# Ranking minibinder variants against a MarR family regulator

The starting design is a helical minibinder of 91 residues, set against a MarR family transcriptional regulator. Every structure and outcome here is computed, and none comes from an experiment.

Target sequence: MKPQDIVVLAKLIVTGDEDYTQMVLSETLHLSQSEISNSLARSVYSGLLINNGKQVNRQPFFDFIQFGLRVVFPQKPGPIVRGIPTAHSAPPLVDSILGASTYVWPYAKGRARGESIAPLYPTVPKATLLNGEFYEMLALIDAVRVGRNREKNLALEHLEKRIL

Starting design: SEIERLMEEASSKDLKVRFNALVKLSEILMEIAKNYDVKEYLEYMKEVLKEIKKIGKKSKEKLQEALGQLRIAYATLKGAIAEAKRERAAQ

This is the structural model for those sequences.
Amino acid sequence: MKPQDIVVLAKLIVTGDEDYTQMVLSETLHLSQSEISNSLARSVYSGLLINNGKQVNRQPFFDFIQFGLRVVFPQKPGPIVRGIPTAHSAPPLVDSILGASTYVWPYAKGRARGESIAPLYPTVPKATLLNGEFYEMLALIDAVRVGRNREKNLALEHLEKRIL
Amino acid sequence: SEIERLMEEASSKDLKVRFNALVKLSEILMEIAKNYDVKEYLEYMKEVLKEIKKIGKKSKEKLQEALGQLRIAYATLKGAIAEAKRERAAQ
Repeated sequence: MKPQDIVVLAKLIVTGDEDYTQMVLSETLHLSQSEISNSLARSVYSGLLINNGKQVNRQPFFDFIQFGLRVVFPQKPGPIVRGIPTAHSAPPLVDSILGASTYVWPYAKGRARGESIAPLYPTVPKATLLNGEFYEMLALIDAVRVGRNREKNLALEHLEKRIL
Repeated sequence: SEIERLMEEASSKDLKVRFNALVKLSEILMEIAKNYDVKEYLEYMKEVLKEIKKIGKKSKEKLQEALGQLRIAYATLKGAIAEAKRERAAQ
């Protein structure tokens, strides 16, 4: 498993596979078609994609986010930079979490300032600008990856409804 | 909350409902920027509102992108307000 595989699986869930091609994934995620093909093949092999790679295996994907994500792809907050709010600082958690410092994905054109969180893949900030549901999905996943227990648990409640 | 409701309306299948929700969200965010002394974002929000009015009720895809921008702007404003409150409390 590579970190972009999580990004690809999340995209498949948000868009629902209708009118879906590897070319569309490549363009919207800013990954080469070769990287998309390899990511999909890895997820088929691991059982995270089923039905000939057309369907996300939702329960195992959610279980990996809940139990594996933080250990396999750890991230600690870095220096204050400009970027796009993520984790507890993004919708929907931004309405529920009070008193916490702002976390951002670094992004030169971003207007928020906060502690840097390296995204799961470098193209994530750019890819989320196109789709608000995808933005929220990846921000919730990062809240599980980097959050404290309260942020993680609230993020999992939202992700359960969106993934399962 | 009214912001959550408007964000749901901004995803409606009805383009009139989408457009009206986006305009109202922009106006609420502008008022927030003004009232909480984060005025640097007021011009940014004016630009976003101008783009929404230019799109009108014509393009689902462009209105969807505008909603994405407003979600980010909302998160940015909340972070800026919270930081400003913490700075005052620390003094």

Binder helix 4 makes most of the contacts. R71 and I72 lie against target I84, G132, Y135 and E136, while Y74 and K78 meet target V94 and D95. Helix 3 reaches the target loop at R111.

Each step alters the binder, beginning from the best design so far. Changes carry forward only when the variant scores above that design.

## Step 1: R71K

Problem: R71 rests on target G132 and forms a salt bridge with E136. How does lysine compare?

Solution: It scores below the start. K71 keeps the bridge and adds contacts with target P91 and Y135, so its own contacts do not explain the drop.

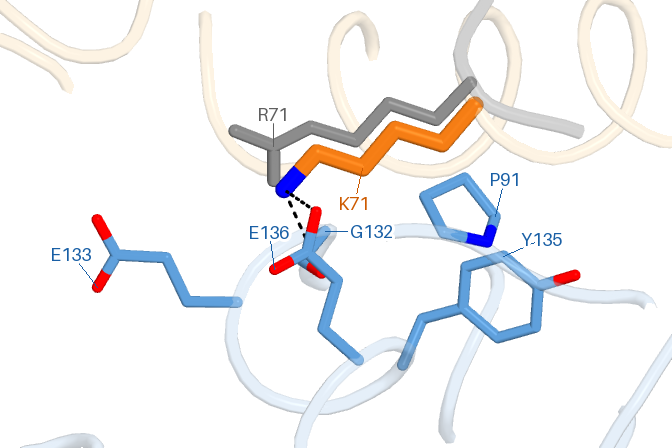
R71K beside target P91, G132, Y135 and E136, with the old side chain gray, the new one orange and target residues blue. Throughout, dashed lines are the polar contacts of just the one model drawn; the text counts only contacts that most of the models share.

## Step 2: K78E

Problem: K78 lies against target V94 and pairs with D95. What does reversing its charge do?

Solution: The change is expected to reduce affinity greatly. No reliable pose emerges, probably because repulsion between two acids replaces a salt bridge.

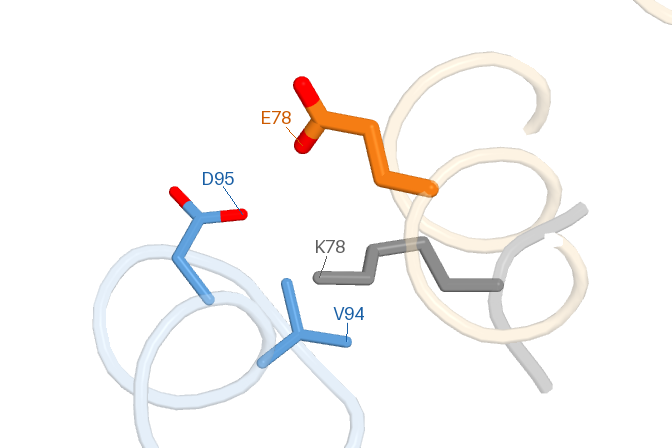
K78E beside target V94 and D95.

## Step 3: G79K

Problem: G79 grazes target T102. How does lysine fare here?

Solution: The variant scores far below the start and cannot be placed confidently. Glycine has no side chain, and the site may lack room for a long one.

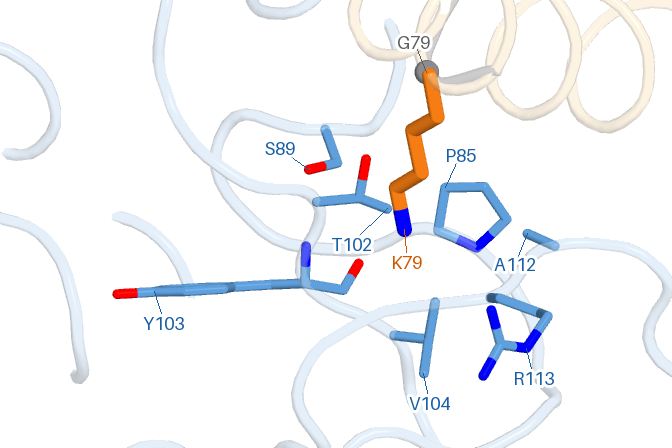
G79K laid onto the earlier pose, near target P85, S89 and T102.

## Step 4: S11Q

Problem: S11, in helix 1, has no lasting target contact. What follows from glutamine?

Solution: It is expected to enhance affinity and is kept. Q11 has no regular partner either, though binder E65 now meets target L130. The contacts offer no clear reason.

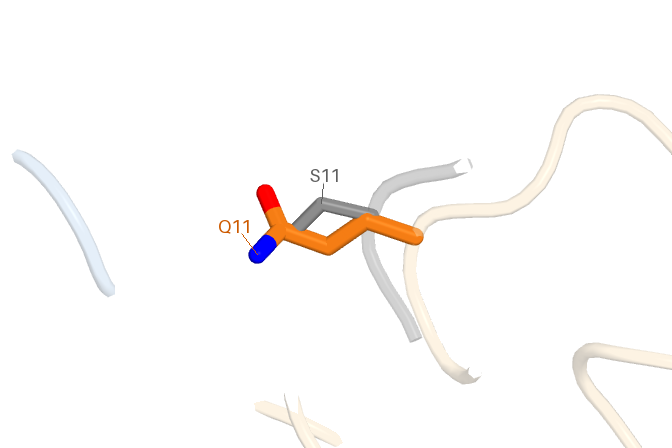
S11Q, with no target residue close enough to draw.

## Step 5: E65M

Problem: E65, in helix 4, leans on target L130. How does methionine compare?

Solution: It scores below the best design so far. M65 touches the same leucine, leaving the loss unexplained.

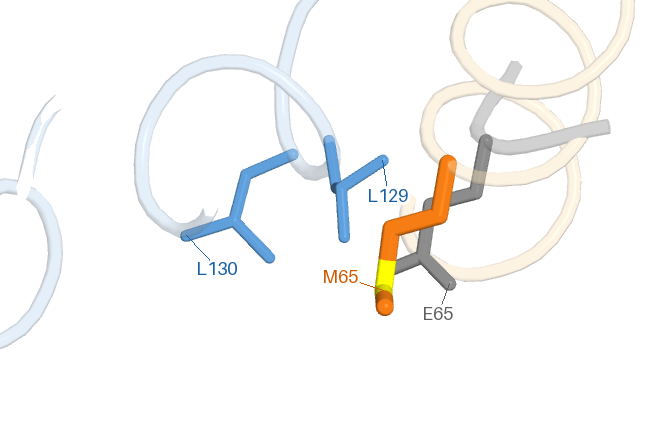
E65M beside target L129 and L130.

## Step 6: M7Q

Problem: M7, in helix 1, makes no consistent contact with the target. What does glutamine do?

Solution: This variant scores above the best design so far and replaces it. Q7 reaches target D95, Q11 hydrogen-bonds to target R162, and E40 pairs with target R82. A polar amide may suit the acidic D95 better than methionine does.

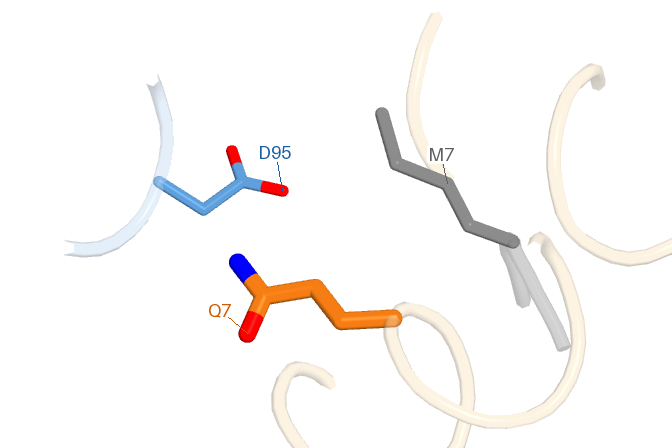
M7Q near target D95, with the old binder laid onto the new pose.

## Step 7: R71E

Problem: R71 contacts target G132 and bridges to E136. What happens with glutamate?

Solution: The score falls far below that of the best design so far. E71 sits against target P91, Y135 and E136, and the neighbouring negative charges probably repel. The links to target R82 and R162 also disappear.

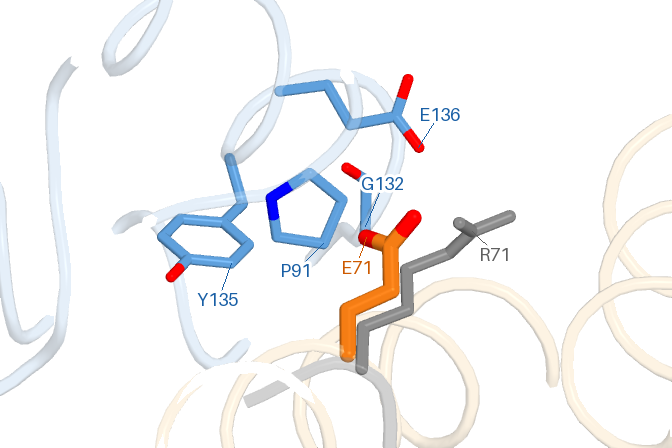
R71E beside target P91, Y135 and E136.

## Step 8: E65L

Problem: E65 still rests on target L130. What does leucine bring?

Solution: The two designs score about level, so E65 stays. L65 only brushes target L129 and L130, perhaps burying too little hydrophobic surface to matter.

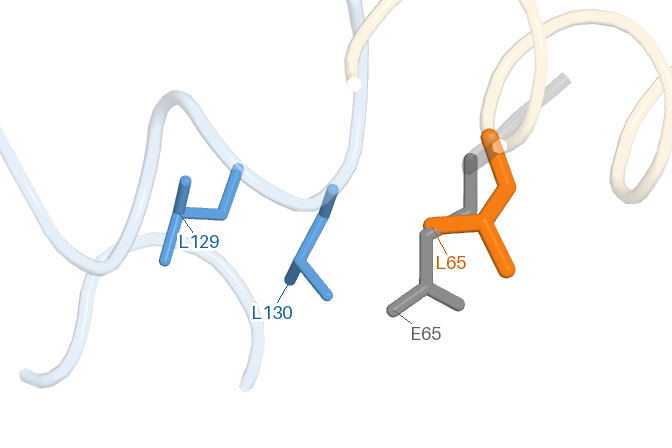
E65L beside target L129 and L130.

## Step 9: K78E

Problem: K78 still meets target V94 and D95. How does glutamate fare with binder Q7 and Q11 present?

Solution: Again it is expected to reduce affinity sharply, and the pose is uncertain. The glutamines apparently cannot offset an acid facing D95.

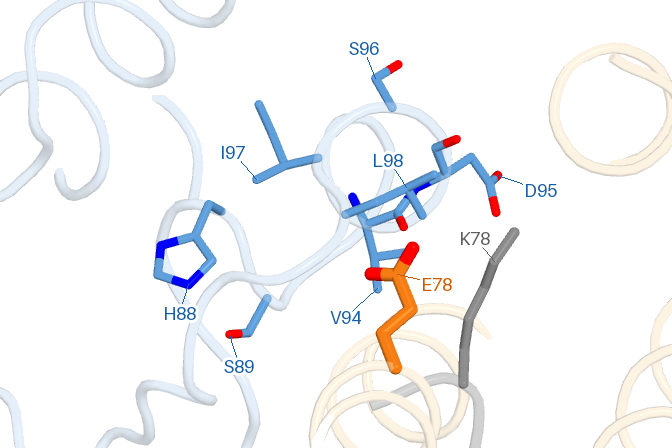
K78E laid onto the earlier pose, near target S89, V94 and D95.

## Step 10: E65V+A75V+T76S

Problem: E65 touches target L130, A75 sits on target P85 and P91, and T76 meets target A112. How does the combination fare?

Solution: It scores far below the best design so far, without a dependable pose. Branched V75 may crowd the prolines, but no single change can be blamed.

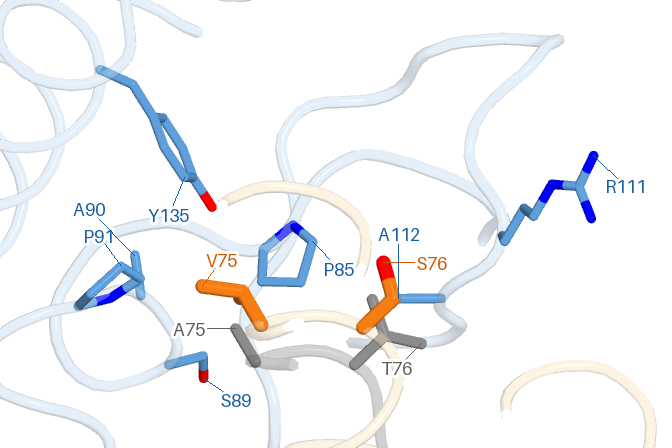
A75V+T76S near target P85, P91, R111 and A112.

## Step 11: Q11K+Y41E+R71Q

Problem: Q11 hydrogen-bonds to target R162, Y41 in helix 3 skims target R82, R111 and R113, and R71 pairs with target E136. What is the joint effect?

Solution: These changes are expected to enhance affinity greatly, and all three are kept. K11 rests on target H158, while E41 has no stable contact. Q71 fits against target P91, G132 and Y135 and hydrogen-bonds to E136, which gains a salt bridge from binder R18. The amide may suit this partly hydrophobic site, and E41 may complement the nearby arginines, but their contributions cannot be separated.

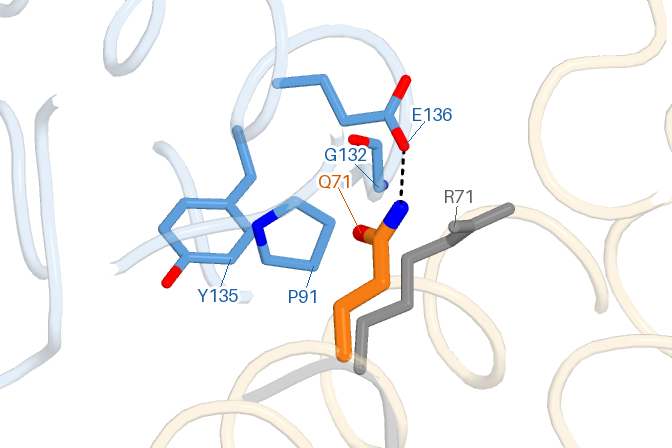
R71Q among target P91, G132, Y135 and E136.

## Step 12: Y74K

Problem: Y74 covers target V94 and D95 and hydrogen-bonds to the latter. How does lysine compare?

Solution: Lysine scores far below tyrosine. K74 forms a salt bridge with D95 but loses the packing, suggesting that the ring's broad surface matters more than charge.

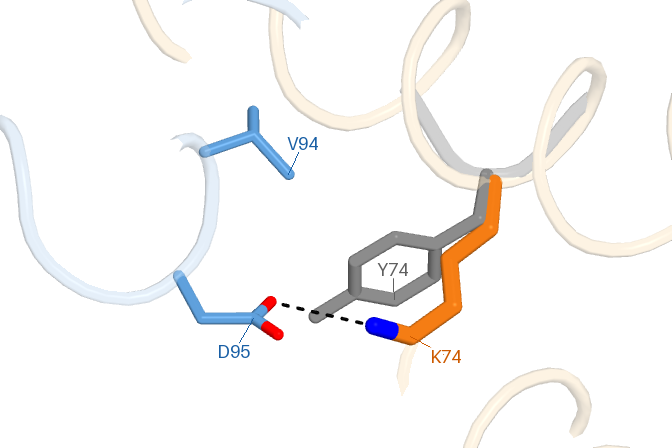
Y74K beside target V94 and D95.

## Step 13: E65L+Q71Y+A75V

Problem: E65 meets target L130, Q71 lies among target P91, G132, Y135 and E136, and A75 touches target P85. What do more hydrophobic residues do?

Solution: Together they are expected to reduce affinity substantially. L65 and Y71 keep those partners, and V75 adds target A90, P91 and V94. However, binder Y74 loses its packing against V94 and D95. Added bulk may displace it, though the responsible change is not isolated.

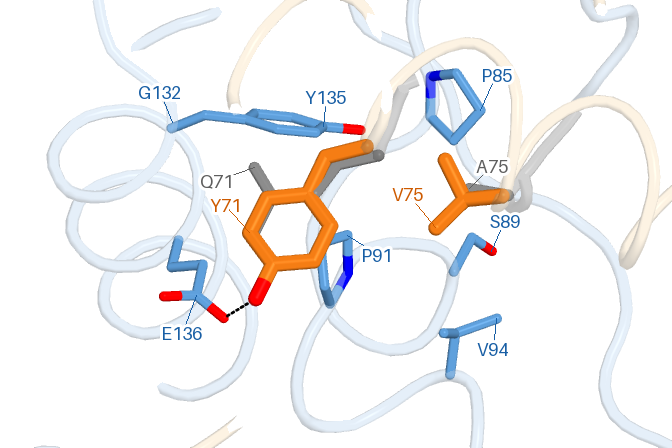
Q71Y+A75V near target P85, P91, V94 and E136.

## Step 14: E47Q+A75T+K78I

Problem: E47 in helix 3 pairs with target R111, A75 touches target P85, and K78 contacts target V94 and bridges to D95. How does this set fare?

Solution: It scores far below the best design so far. T75 adds target P91, V94 and a hydrogen bond to the S89 backbone, and I78 retains V94. Both salt bridges vanish, as does the packing of binder Y74, and any of these losses could contribute.

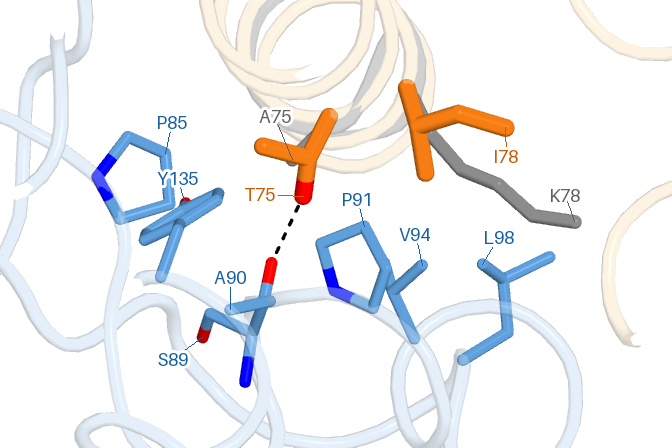
A75T+K78I near target P85, S89, P91 and V94.

## Step 15: Q7K

Problem: Q7 lies against target D95. What does a positive charge do here?

Solution: It is expected to reduce affinity greatly. K7 finds no lasting partner, while binder K46 meets D95 and binder E27 pairs with target R111. Salt bridges to target R82 and E136 are lost, suggesting that the binder sits differently.

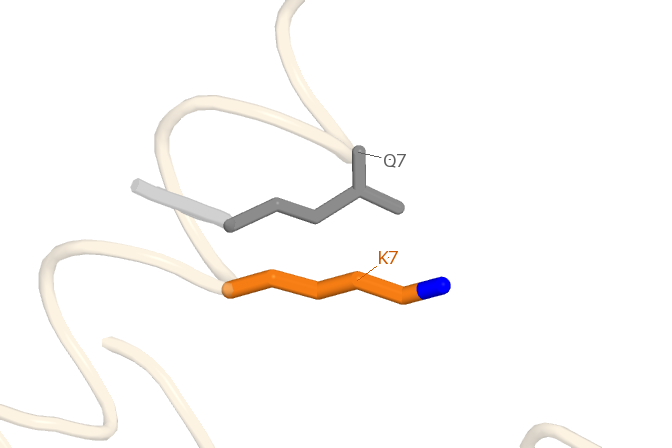
Q7K with the old binder laid onto the new pose and no target residue near enough to draw.

## Step 16: R18N

Problem: R18, in helix 2, bridges to target E133 and E136 but lies near target R162. What follows from asparagine?

Solution: Predicted affinity is essentially unchanged, and R18 stays. N18 makes no persistent contact, so relief from repulsion by R162 may balance the lost bridges.

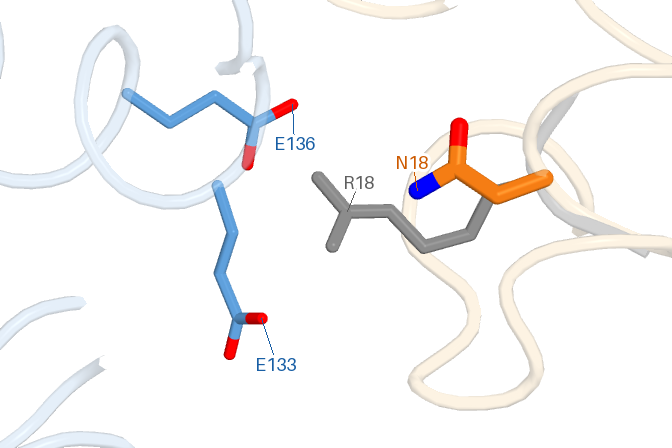
R18N near target E133 and E136.

## Step 17: E61D

Problem: E61, in helix 4, just reaches target L130. How does a shorter acid compare?

Solution: It scores about the same and is not kept. D61 preserves both the charge and the glancing contact, which probably explains the tie.

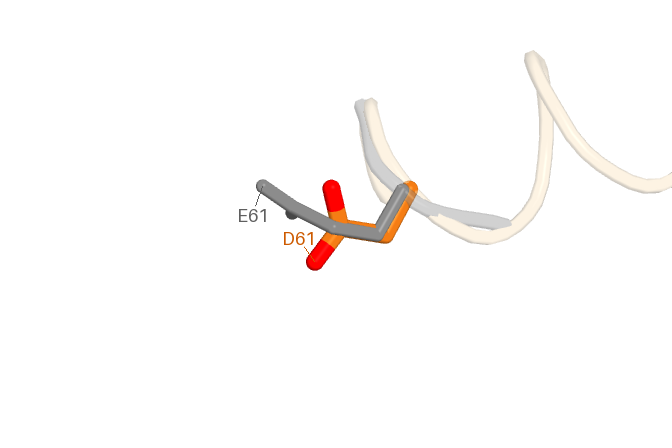
E61D, with no target residue close enough to draw.

## Step 18: K11Q+G68V+A75D

Problem: K11 rests on target H158, G68 grazes target G132, and A75 sits on target P85. What results from changing all three?

Solution: The variant scores far below the best design so far. It adopts another pose, with V68 on target P79, V81 and P106 and no regular partners for Q11 or D75. Bulk at 68 or buried charge at 75 may disfavor the earlier fit.

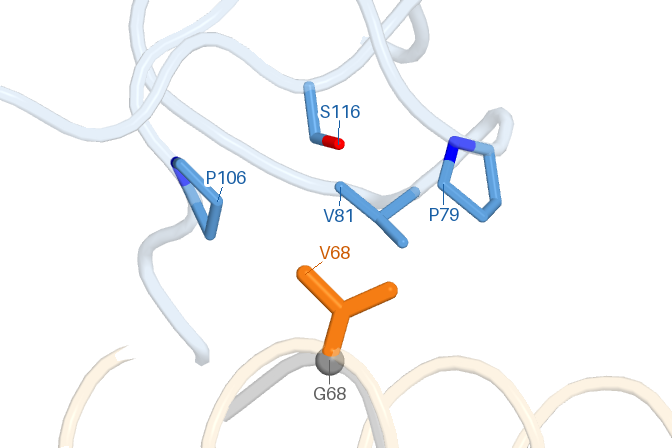
G68V near target P79, V81 and P106, with the old binder laid onto the new pose.

## What the target wants

The best design overall comes from step 11. It differs from the start by M7Q+S11K+Y41E+R71Q and scores far above it.

Final design: SEIERLQEEAKSKDLKVRFNALVKLSEILMEIAKNYDVKEELEYMKEVLKEIKKIGKKSKEKLQEALGQLQIAYATLKGAIAEAKRERAAQ

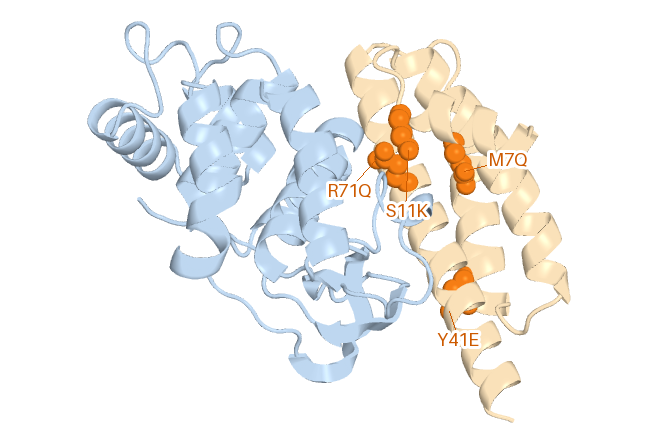
The final complex, with the target pale blue, the binder pale orange and side chains that differ from the start as orange spheres.

The predictions favor an interface carried by binder helix 4, with aromatic Y74 and positive K78 on target V94 and D95. Hydrophobic I72 rests on target I84 and Y135, though it is never varied. They favor glycine at 79 and probably small residues at 68 and 75, where larger ones appear only in combinations.

Neutral glutamine is preferred at binder position 7 and, in the company of K11 and E41, at 71. Positions 18 and 61 tolerate the replacements tried, while hydrophobic residues at 65 bring no gain. The predictions argue against acids facing target D95 or E136, lysine at binder positions 7 or 74, and extra bulk where helix 4 lies closest to the target.